User: The target is a winged helix family two-component transcriptional regulator from Thauera, and the binder is a 73-residue minibinder.

Target sequence: MNMTTLHIAIVEDNDDLRDNFEFFLRSKGHIVWGAASAESFRRQRQVTRTDIALVDLGLPGDDGLSIIRELQAEPTCGLIVITARGEMQTRLEAMSAGADHYLVKPVDLRELYVTIEATWRRLSASPKPSLPRNDETLAAEAGQLWRYNPSERTLTAPNNCQLPLSNTENRLIDLLTAHAGELLPKPQLLHALYSGEDTSDFHRVEVVLNRLRQKARQLGLMLPIRAVFGKGLVFAARCSRAKP

Starting binder: NDYMSGLTEDQEMELFNITYNLVKAVKKDPGARERLRREALSELYKKLGADISAEVFEEAAGDMEFFLEEALQ

Backbone model:
């Protein structure tokens, strides 16, 4: 199956830049995590799937290059390097260390998006032995597995908190978790919830999701449901589903 | 199909930037959420309103509100 949602790591010590990249890539429907340092990246990478890593060479010392070399030694993810303008020697070192793509600061977000898509297309077209994708067992062991029971109308968070679902909320969650990690377009969502209605608009789906988010917030939960600007929704987490 | 809510790529980036700035502002001052939301809508209209239909504008405004809710959960 071709992925429509990627797991993207951003290694960048500038908080504002990292936040902007995270927000942008999440708005494109991706699962994104950031690290402010090489040490934080190495620790988090052990428990978090990463399809593409964005690495800033501007990290202290040689930390940026060291991460690049580590990722090259284990070619399990795509690698995009971010570098400051005018650092020719550093760019040559990055290319020698195995970085196939680089972006020069200040980074154009549209260029970032295109570069990510191009990197993934290349990796997907050249099958290599890769680490298994996180399965339900690995996700459960990392405390990241959601669980959905359609007959009980219950969504259970990784911390075991249970979110009861209304009938309409249950239909929405049923569809989203059946396609976890995949973008569900607005027309498909509207059809699933309101088929046979001539005047349905997507705002009706937004109302349902907002009510569900409010219910989750009252229980201290953050739902892993992401909107993709102008396109639809994605359930951006692993979810096991009870058989009906 | 790559159709993106009736906005050009430049207009989508304007919507993104306005939305991002709104989210940051509300996180700094949650009590001003409604005022900040109205100001962001005014900014969106100023930047896009002459170039798109009312229907497209309402959808873009809805997307902005929806992303604000997502970011604040």

Where do they meet?

Expert: The target site has a hydrophobic patch of Phe23, Phe24, Leu109 and Phe229, along with charged residues including Arg110, Lys186, Arg213 and Arg226. The binder lays helices 1 and 3 across it. Every structure and outcome here is computed, and none is measured.

User: The first trial changes binder Tyr20 to Phe. What happens?

Expert: Predicted affinity decreases. Tyr20 lies against target Asp19, Asn20 and Phe23 and hydrogen bonds to Asp19. With only the hydroxyl removed, the binder cannot be placed reliably, suggesting that this polar neighborhood favors a ring able to hydrogen bond. The start remains the parent sequence, the best design so far, on which each trial builds.

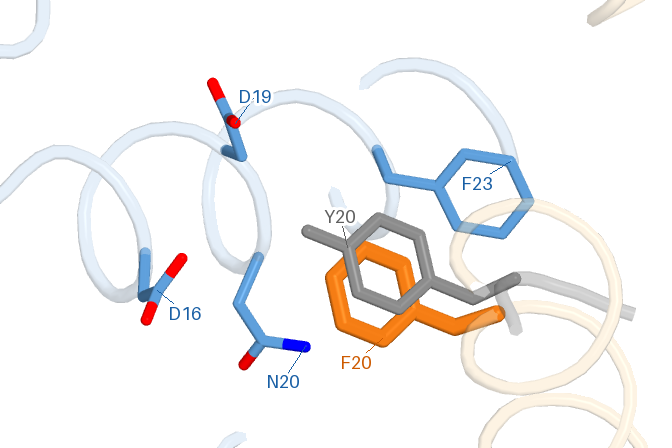
Binder Tyr20 to Phe, with the old side chain gray, the new one orange, and target Asp16, Asp19, Asn20 and Phe23 blue. Each close-up shows one of several predicted models, with close polar atoms joined by dashes; the text counts only contacts that most of the models share.

User: What about Asp10 to Gln with Lys24 to Leu?

Expert: The pair underperforms in silico. Asp10 forms a salt bridge with target Arg110, while Lys24 only grazes target Asp16 and Asp19. Neutral glutamine cannot keep that charge pairing, a plausible cost, but the variant's placement is uncertain and either change could be responsible.

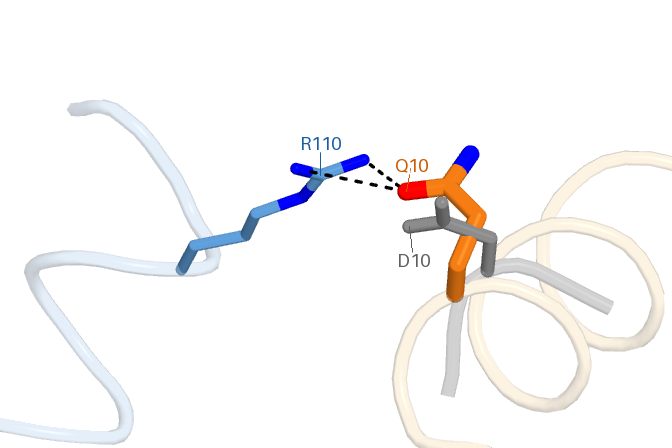
Binder Asp10 to Gln beside target Arg110.

User: And Met13 to Tyr, Tyr20 to Ser and Glu70 to Leu?

Expert: Computed binding goes down, and no dependable pose emerges. In the parent sequence, Met13 rests on target Leu109 and Arg110, and Glu70 pairs with target Arg213 and Arg226 while hydrogen bonding to the Ala227 backbone. Leucine's side chain can do neither, and serine lacks the ring of Tyr20, so several losses may add up.

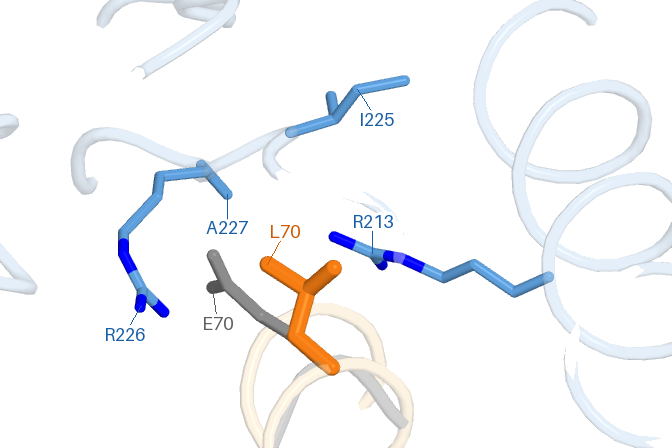
Binder Glu70 to Leu, overlaid on the earlier pose, near target Arg213, Arg226 and Ala227.

User: How does Phe16 to Tyr with Phe66 to Leu fare?

Expert: Predicted affinity increases, and this becomes the parent sequence. Tyr16 keeps the ring's contacts with target Phe23, Phe24, Leu109 and Phe229, and adds hydrogen bonds to the side chain and backbone of target Asn20. Leu66 touches target Glu206 and Ala227 but gives up Leu209, Asn210 and Leu233. The new hydrogen bonds are an appealing explanation, though the two changes are not separated.

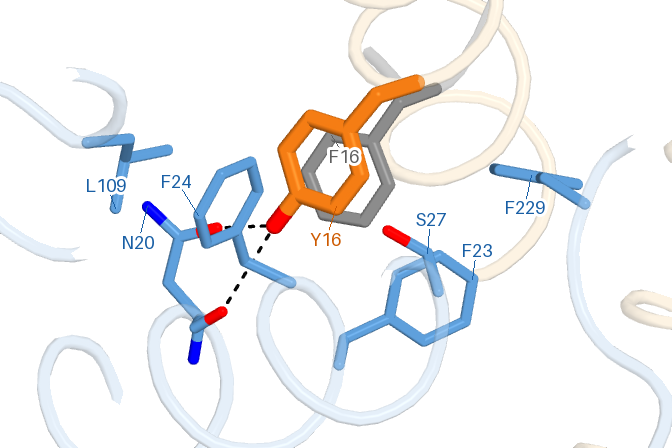
Binder Phe16 to Tyr among target Asn20, Phe23, Phe24, Leu109 and Phe229.

User: What does Asp2 to Arg do?

Expert: Computed binding stays about level, so the change is not kept. Asp2, in a loop, only brushes target Lys231, and arginine finds no lasting partner. Reversing the charge probably matters little so far out.

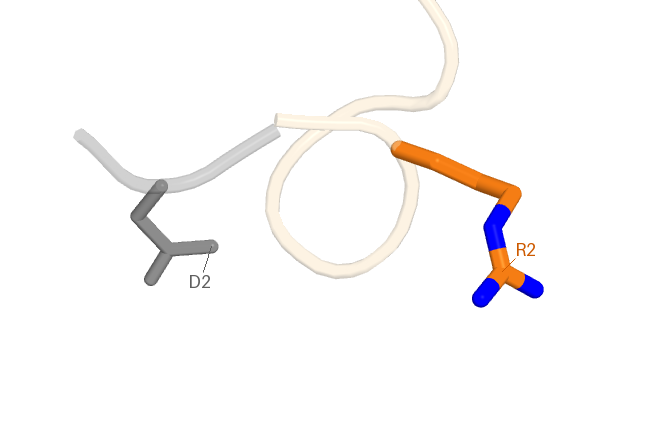
Binder Asp2 to Arg, with the old binder overlaid on the new pose and no target residue close enough to draw.

User: And Leu15 to Tyr?

Expert: Predicted affinity is essentially unchanged, and Leu15 stays. Both side chains lean on target Phe229, so either seems adequate to cover that ring. Elsewhere, binder Met4 gains contact with Phe229 as binder Asp63 loses it, and binder Tyr20 adds a hydrogen bond to the target Asn20 backbone.

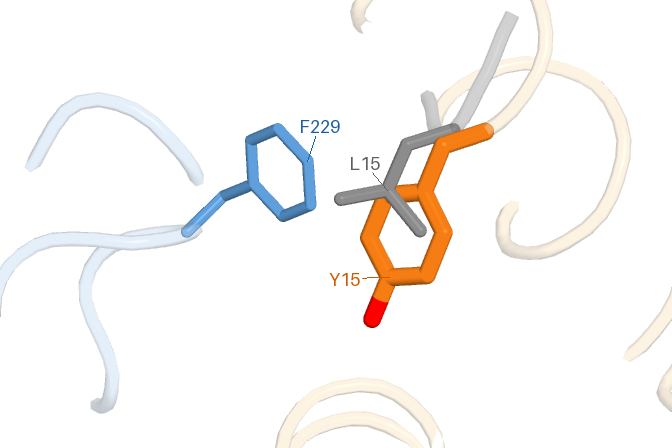
Binder Leu15 to Tyr beside target Phe229.

User: What comes of Asp2 to Tyr, Glu12 to Gly and Met64 to Phe?

Expert: This variant is expected to be a weaker binder. Tyr2 reaches target Tyr113 and Val114, and its backbone hydrogen bonds to target Lys28. However, Glu12's salt bridge to Lys28 disappears, and Phe64 makes no consistent contact where methionine skimmed target Phe229. The lost bridge, or glycine's tendency to loosen a helix, may outweigh the gains in the loop.

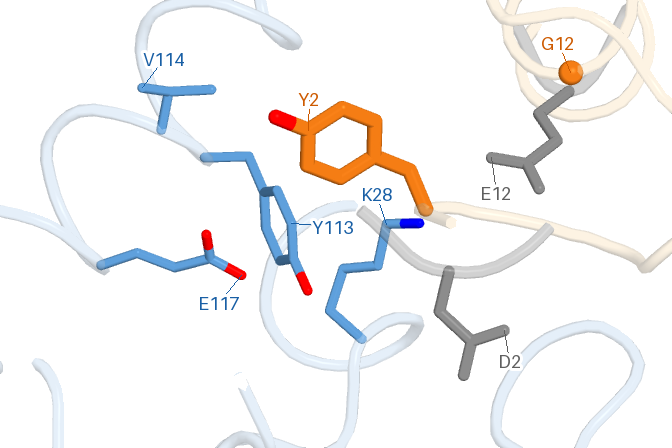
Binder Asp2 to Tyr and Glu12 to Gly, with the old binder overlaid on the new pose, near target Lys28, Tyr113 and Val114.

User: What about Tyr16 to Met with Gln73 to Arg?

Expert: Predicted affinity decreases sharply, with no trustworthy placement. Methionine lacks both the ring that fits the hydrophobic patch and the hydroxyl that reaches target Asn20. Gln73 lies against target Arg213 and Met222, where another positive charge could be repelled. Both changes may contribute.

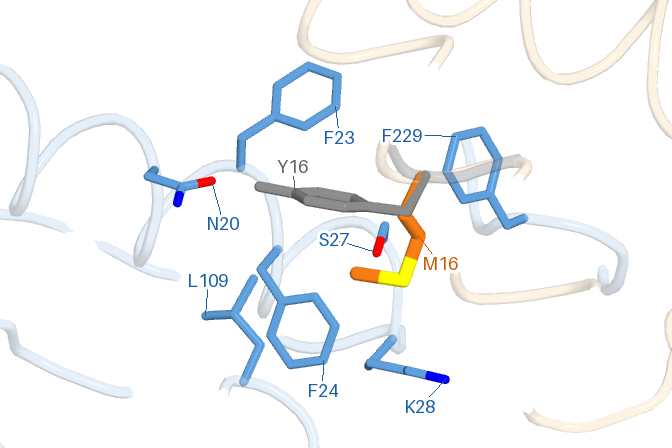
Binder Tyr16 to Met, overlaid on the earlier pose, among target Asn20, Phe23, Phe24, Leu109 and Phe229.

User: How about Ser5 to Trp, Glu59 to Asn and Glu70 to His?

Expert: The design is predicted to bind worse, and its pose is unresolved. In the parent sequence, Ser5 sits against target Gly230, Glu59 is just within reach of target Lys186, and Glu70 pairs with target Arg226. Removing two acids near basic residues could hurt, as could tryptophan's bulk.

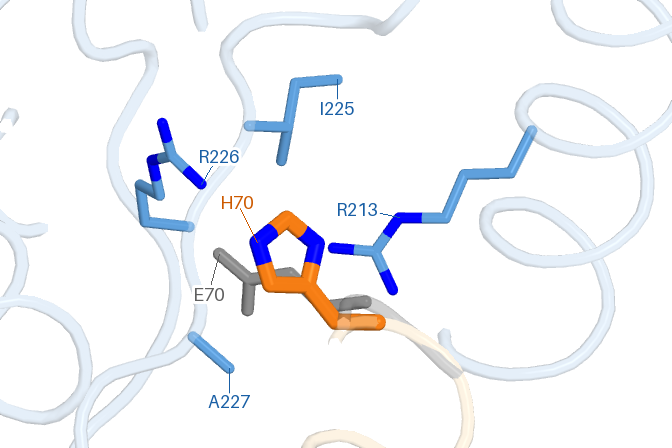
Binder Glu70 to His near target Arg213, Arg226 and Ala227.

User: And Glu59 to Arg with Glu69 to Ala?

Expert: Computed binding goes down. Before and after, position 59 has only marginal contact with target Lys186, as does position 69 with target Asn210 and Arg213. The contacts explain little, though a less negative helix 3 may suit this basic surface less well.

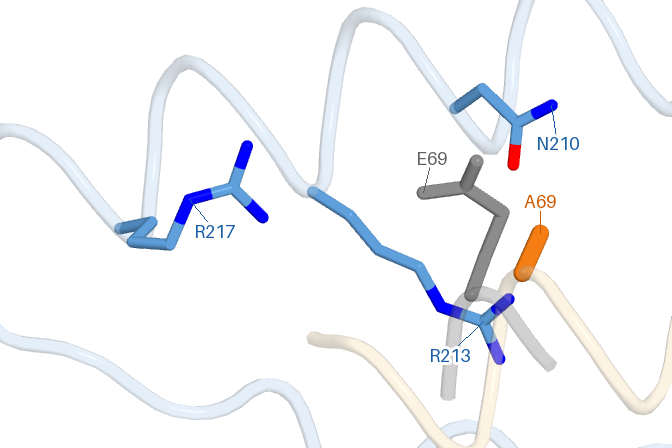
Binder Glu69 to Ala near target Asn210, Arg213 and Arg217.

User: What happens with Val23 to Trp?

Expert: It outperforms the parent sequence in silico and is carried forward. Both residues touch target Phe23, but the broad indole probably covers that ring more fully. Binder Phe67 also trades contact with target Ala227 for Arg26. Binder Tyr20 loses its hydrogen bond to target Asp19, so that particular bond appears dispensable here.

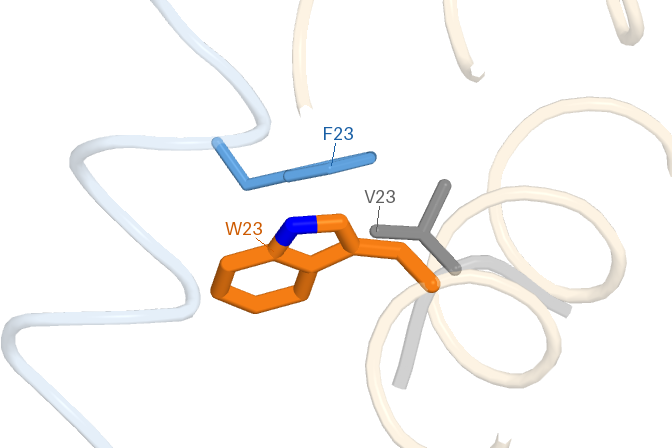
Binder Val23 to Trp beside target Phe23.

User: What about Glu70 to Gln with Gln73 to Trp?

Expert: Predicted affinity decreases. Gln70 hydrogen bonds to target Arg213 and the Ala227 backbone, but the salt bridges to target Arg213 and Arg226 are gone. Trp73 extends beyond target Met222 to Arg217, Gly220 and Leu221, while binder Leu66 slips off target Ala227. The added surface may not repay the lost charge, although neither change is tested alone.

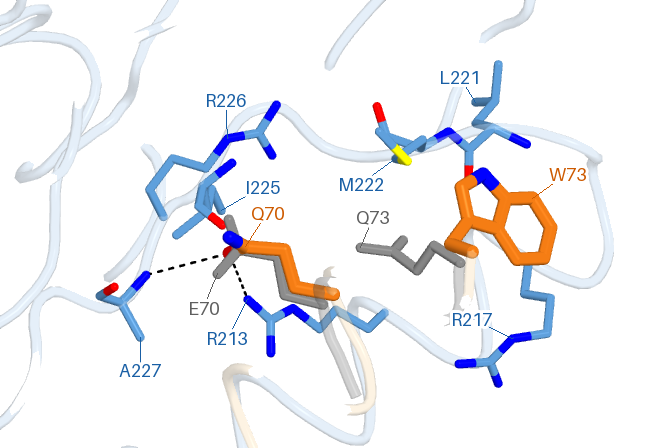
Binder Glu70 to Gln and Gln73 to Trp near target Arg213, Arg217, Met222, Arg226 and Ala227.

User: How does Tyr20 to Arg do?

Expert: It underperforms in silico. Tyrosine contacts target Asp19, Asn20 and Phe23, whereas arginine keeps only Phe23. Binder Lys24 picks up the other two, but binder Asp10 loses its bridge to target Arg110, and binder Met13 leaves target Leu109. Tyrosine may therefore help seat the whole of helix 1.

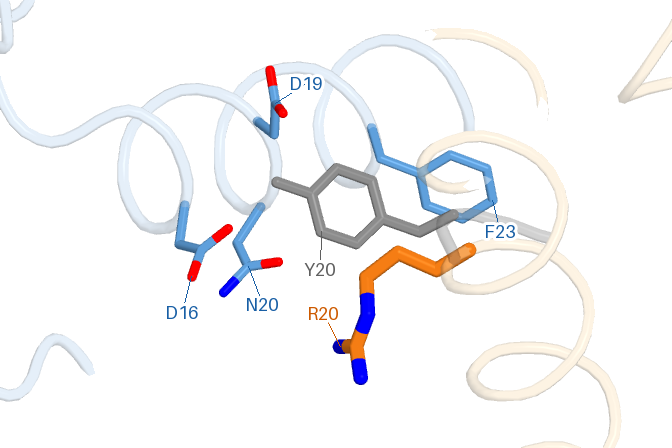
Binder Tyr20 to Arg near target Asp16, Asp19, Asn20 and Phe23.

User: And Glu59 to Met, Asp63 to Gly and Glu70 to Arg?

Expert: Computed binding goes down steeply, and the binder shifts position. Glu59 and Asp63 both pair with target Lys186, and Asp63 hydrogen bonds to the target Gly230 backbone; their replacements hold nothing steadily. Arg70 leaves target Arg213 and Arg226 for Ser27. Together, the three acids seem to anchor helix 3 on the basic surface.

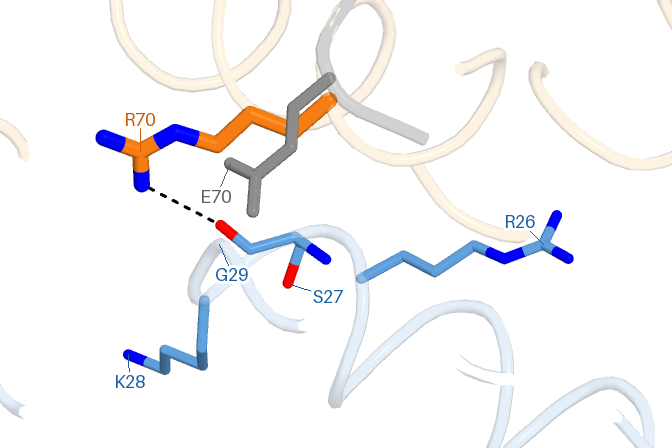
Binder Glu70 to Arg, with the old binder overlaid on the new pose, near target Arg26, Ser27 and Lys28.

User: What follows from Leu66 to Val with Phe67 to Ser?

Expert: A much weaker binder is expected, with no reliable bound arrangement. Leu66 nestles against target Leu209 and Ala227, and Phe67 spans target Phe23, Arg26, Ser27 and Phe229. Shrinking both probably strips hydrophobic contact from helix 3, and neither valine nor serine is a good helix former.

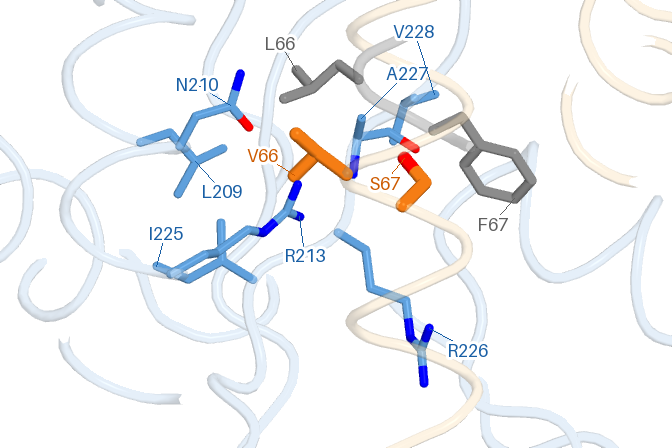
Binder Leu66 to Val and Phe67 to Ser, overlaid on the earlier pose, near target Leu209, Arg213 and Ala227.

User: What about Tyr16 to Phe, Trp23 to Val and Phe67 to Met?

Expert: This combination is predicted to bind worse. Phe16 stays in the hydrophobic patch but loses the hydrogen bonds to target Asn20 and the Phe24 backbone. Val23 offers target Phe23 a smaller surface, while Met67 touches target Phe23, Ser27, Ala227 and Phe229. Undoing two retained changes plausibly explains the decline, leaving methionine's own effect unclear.

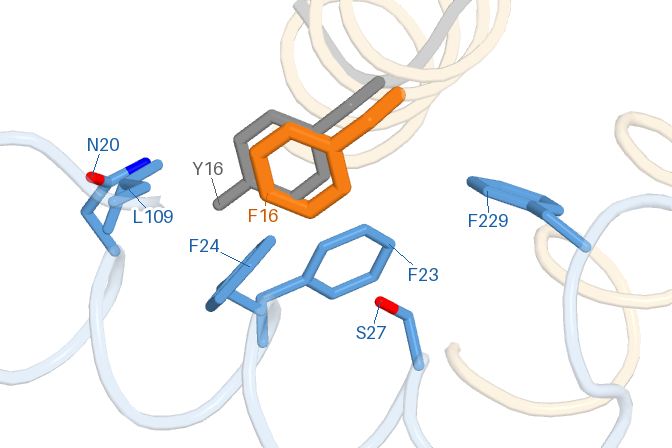
Binder Tyr16 to Phe among target Asn20, Phe23, Phe24, Leu109 and Phe229.

User: And Leu66 to Glu?

Expert: Predicted affinity decreases greatly. Glu66 gains a salt bridge with target Arg213 and still touches target Leu209, but the contact with target Ala227 and the backbone hydrogen bond to Arg213 are lost. Partly burying a charge beside nonpolar residues, near target Glu206, likely costs more than the bridge returns.

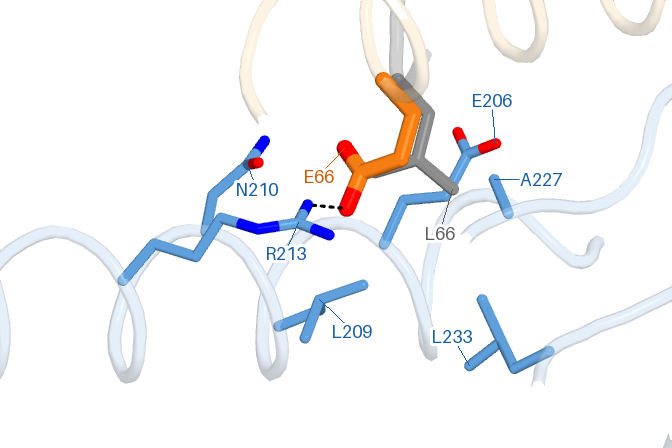
Binder Leu66 to Glu among target Glu206, Leu209, Arg213 and Ala227.

User: How do Glu9 to Asp, Ser53 to Pro and Phe67 to Met fare?

Expert: Computed binding goes up, and all three enter the parent sequence. Position 9 still only skims target Arg110, and loop position 53 has no lasting target contact either way. Met67 keeps target Phe23, Ser27 and Phe229 but drops Arg26, and binder Glu70 loses its bridge to target Arg226. These contacts do not explain the gain. Proline might stiffen the loop, or methionine might fit more easily, but no single change can be credited.

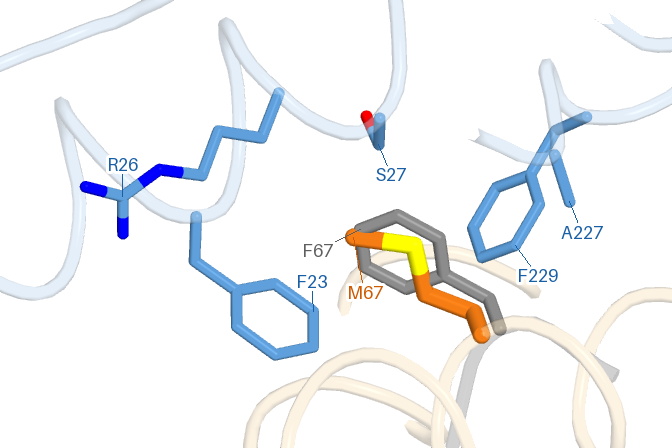
Binder Phe67 to Met among target Phe23, Arg26, Ser27, Ala227 and Phe229.

User: Which design is best overall?

Expert: That one, which is predicted to bind far better than the start and has a confidently modelled interface. It carries Glu9 to Asp, Phe16 to Tyr, Val23 to Trp, Ser53 to Pro, Phe66 to Leu and Phe67 to Met.

Final binder: NDYMSGLTDDQEMELYNITYNLWKAVKKDPGARERLRREALSELYKKLGADIPAEVFEEAAGDMELMLEEALQ

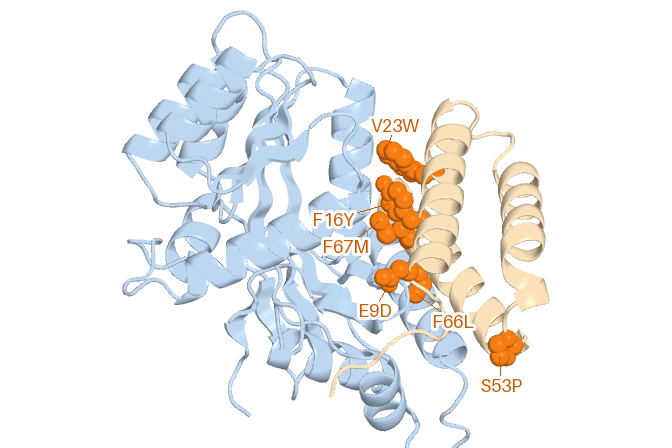
The final complex, with the target pale blue, the binder pale orange and side chains that differ from the start as orange spheres.

User: What does this target want from a binder?

Expert: On helix 1, the predictions favor aromatic side chains around target Phe23. Binder Tyr16 fills the hydrophobic patch while hydrogen bonding to target Asn20, binder Tyr20 does better than Phe or Arg, and binder Trp23 does better than Val. Binder position 15 accepts Leu or Tyr against target Phe229, and binder Asp10 supplies an acid for target Arg110.

On helix 3, they favor sizable nonpolar residues flanked by acids. Binder Leu66 covers target Leu209 and Ala227, and Met or Phe at 67 reaches target Phe23 and Phe229. Binder Glu59 and Asp63 face target Lys186, while binder Glu70 faces target Arg213 and Arg226. Support for these acids comes from trials with several changes, so their individual worth is less certain.

The predictions disfavor removing or reversing those negative charges, placing an acid at 66, shrinking 66 and 67 together, and giving up either interface tyrosine. Extra contacts at the binder's ends do not rescue computed binding in the trials that also sacrifice salt bridges on its helices.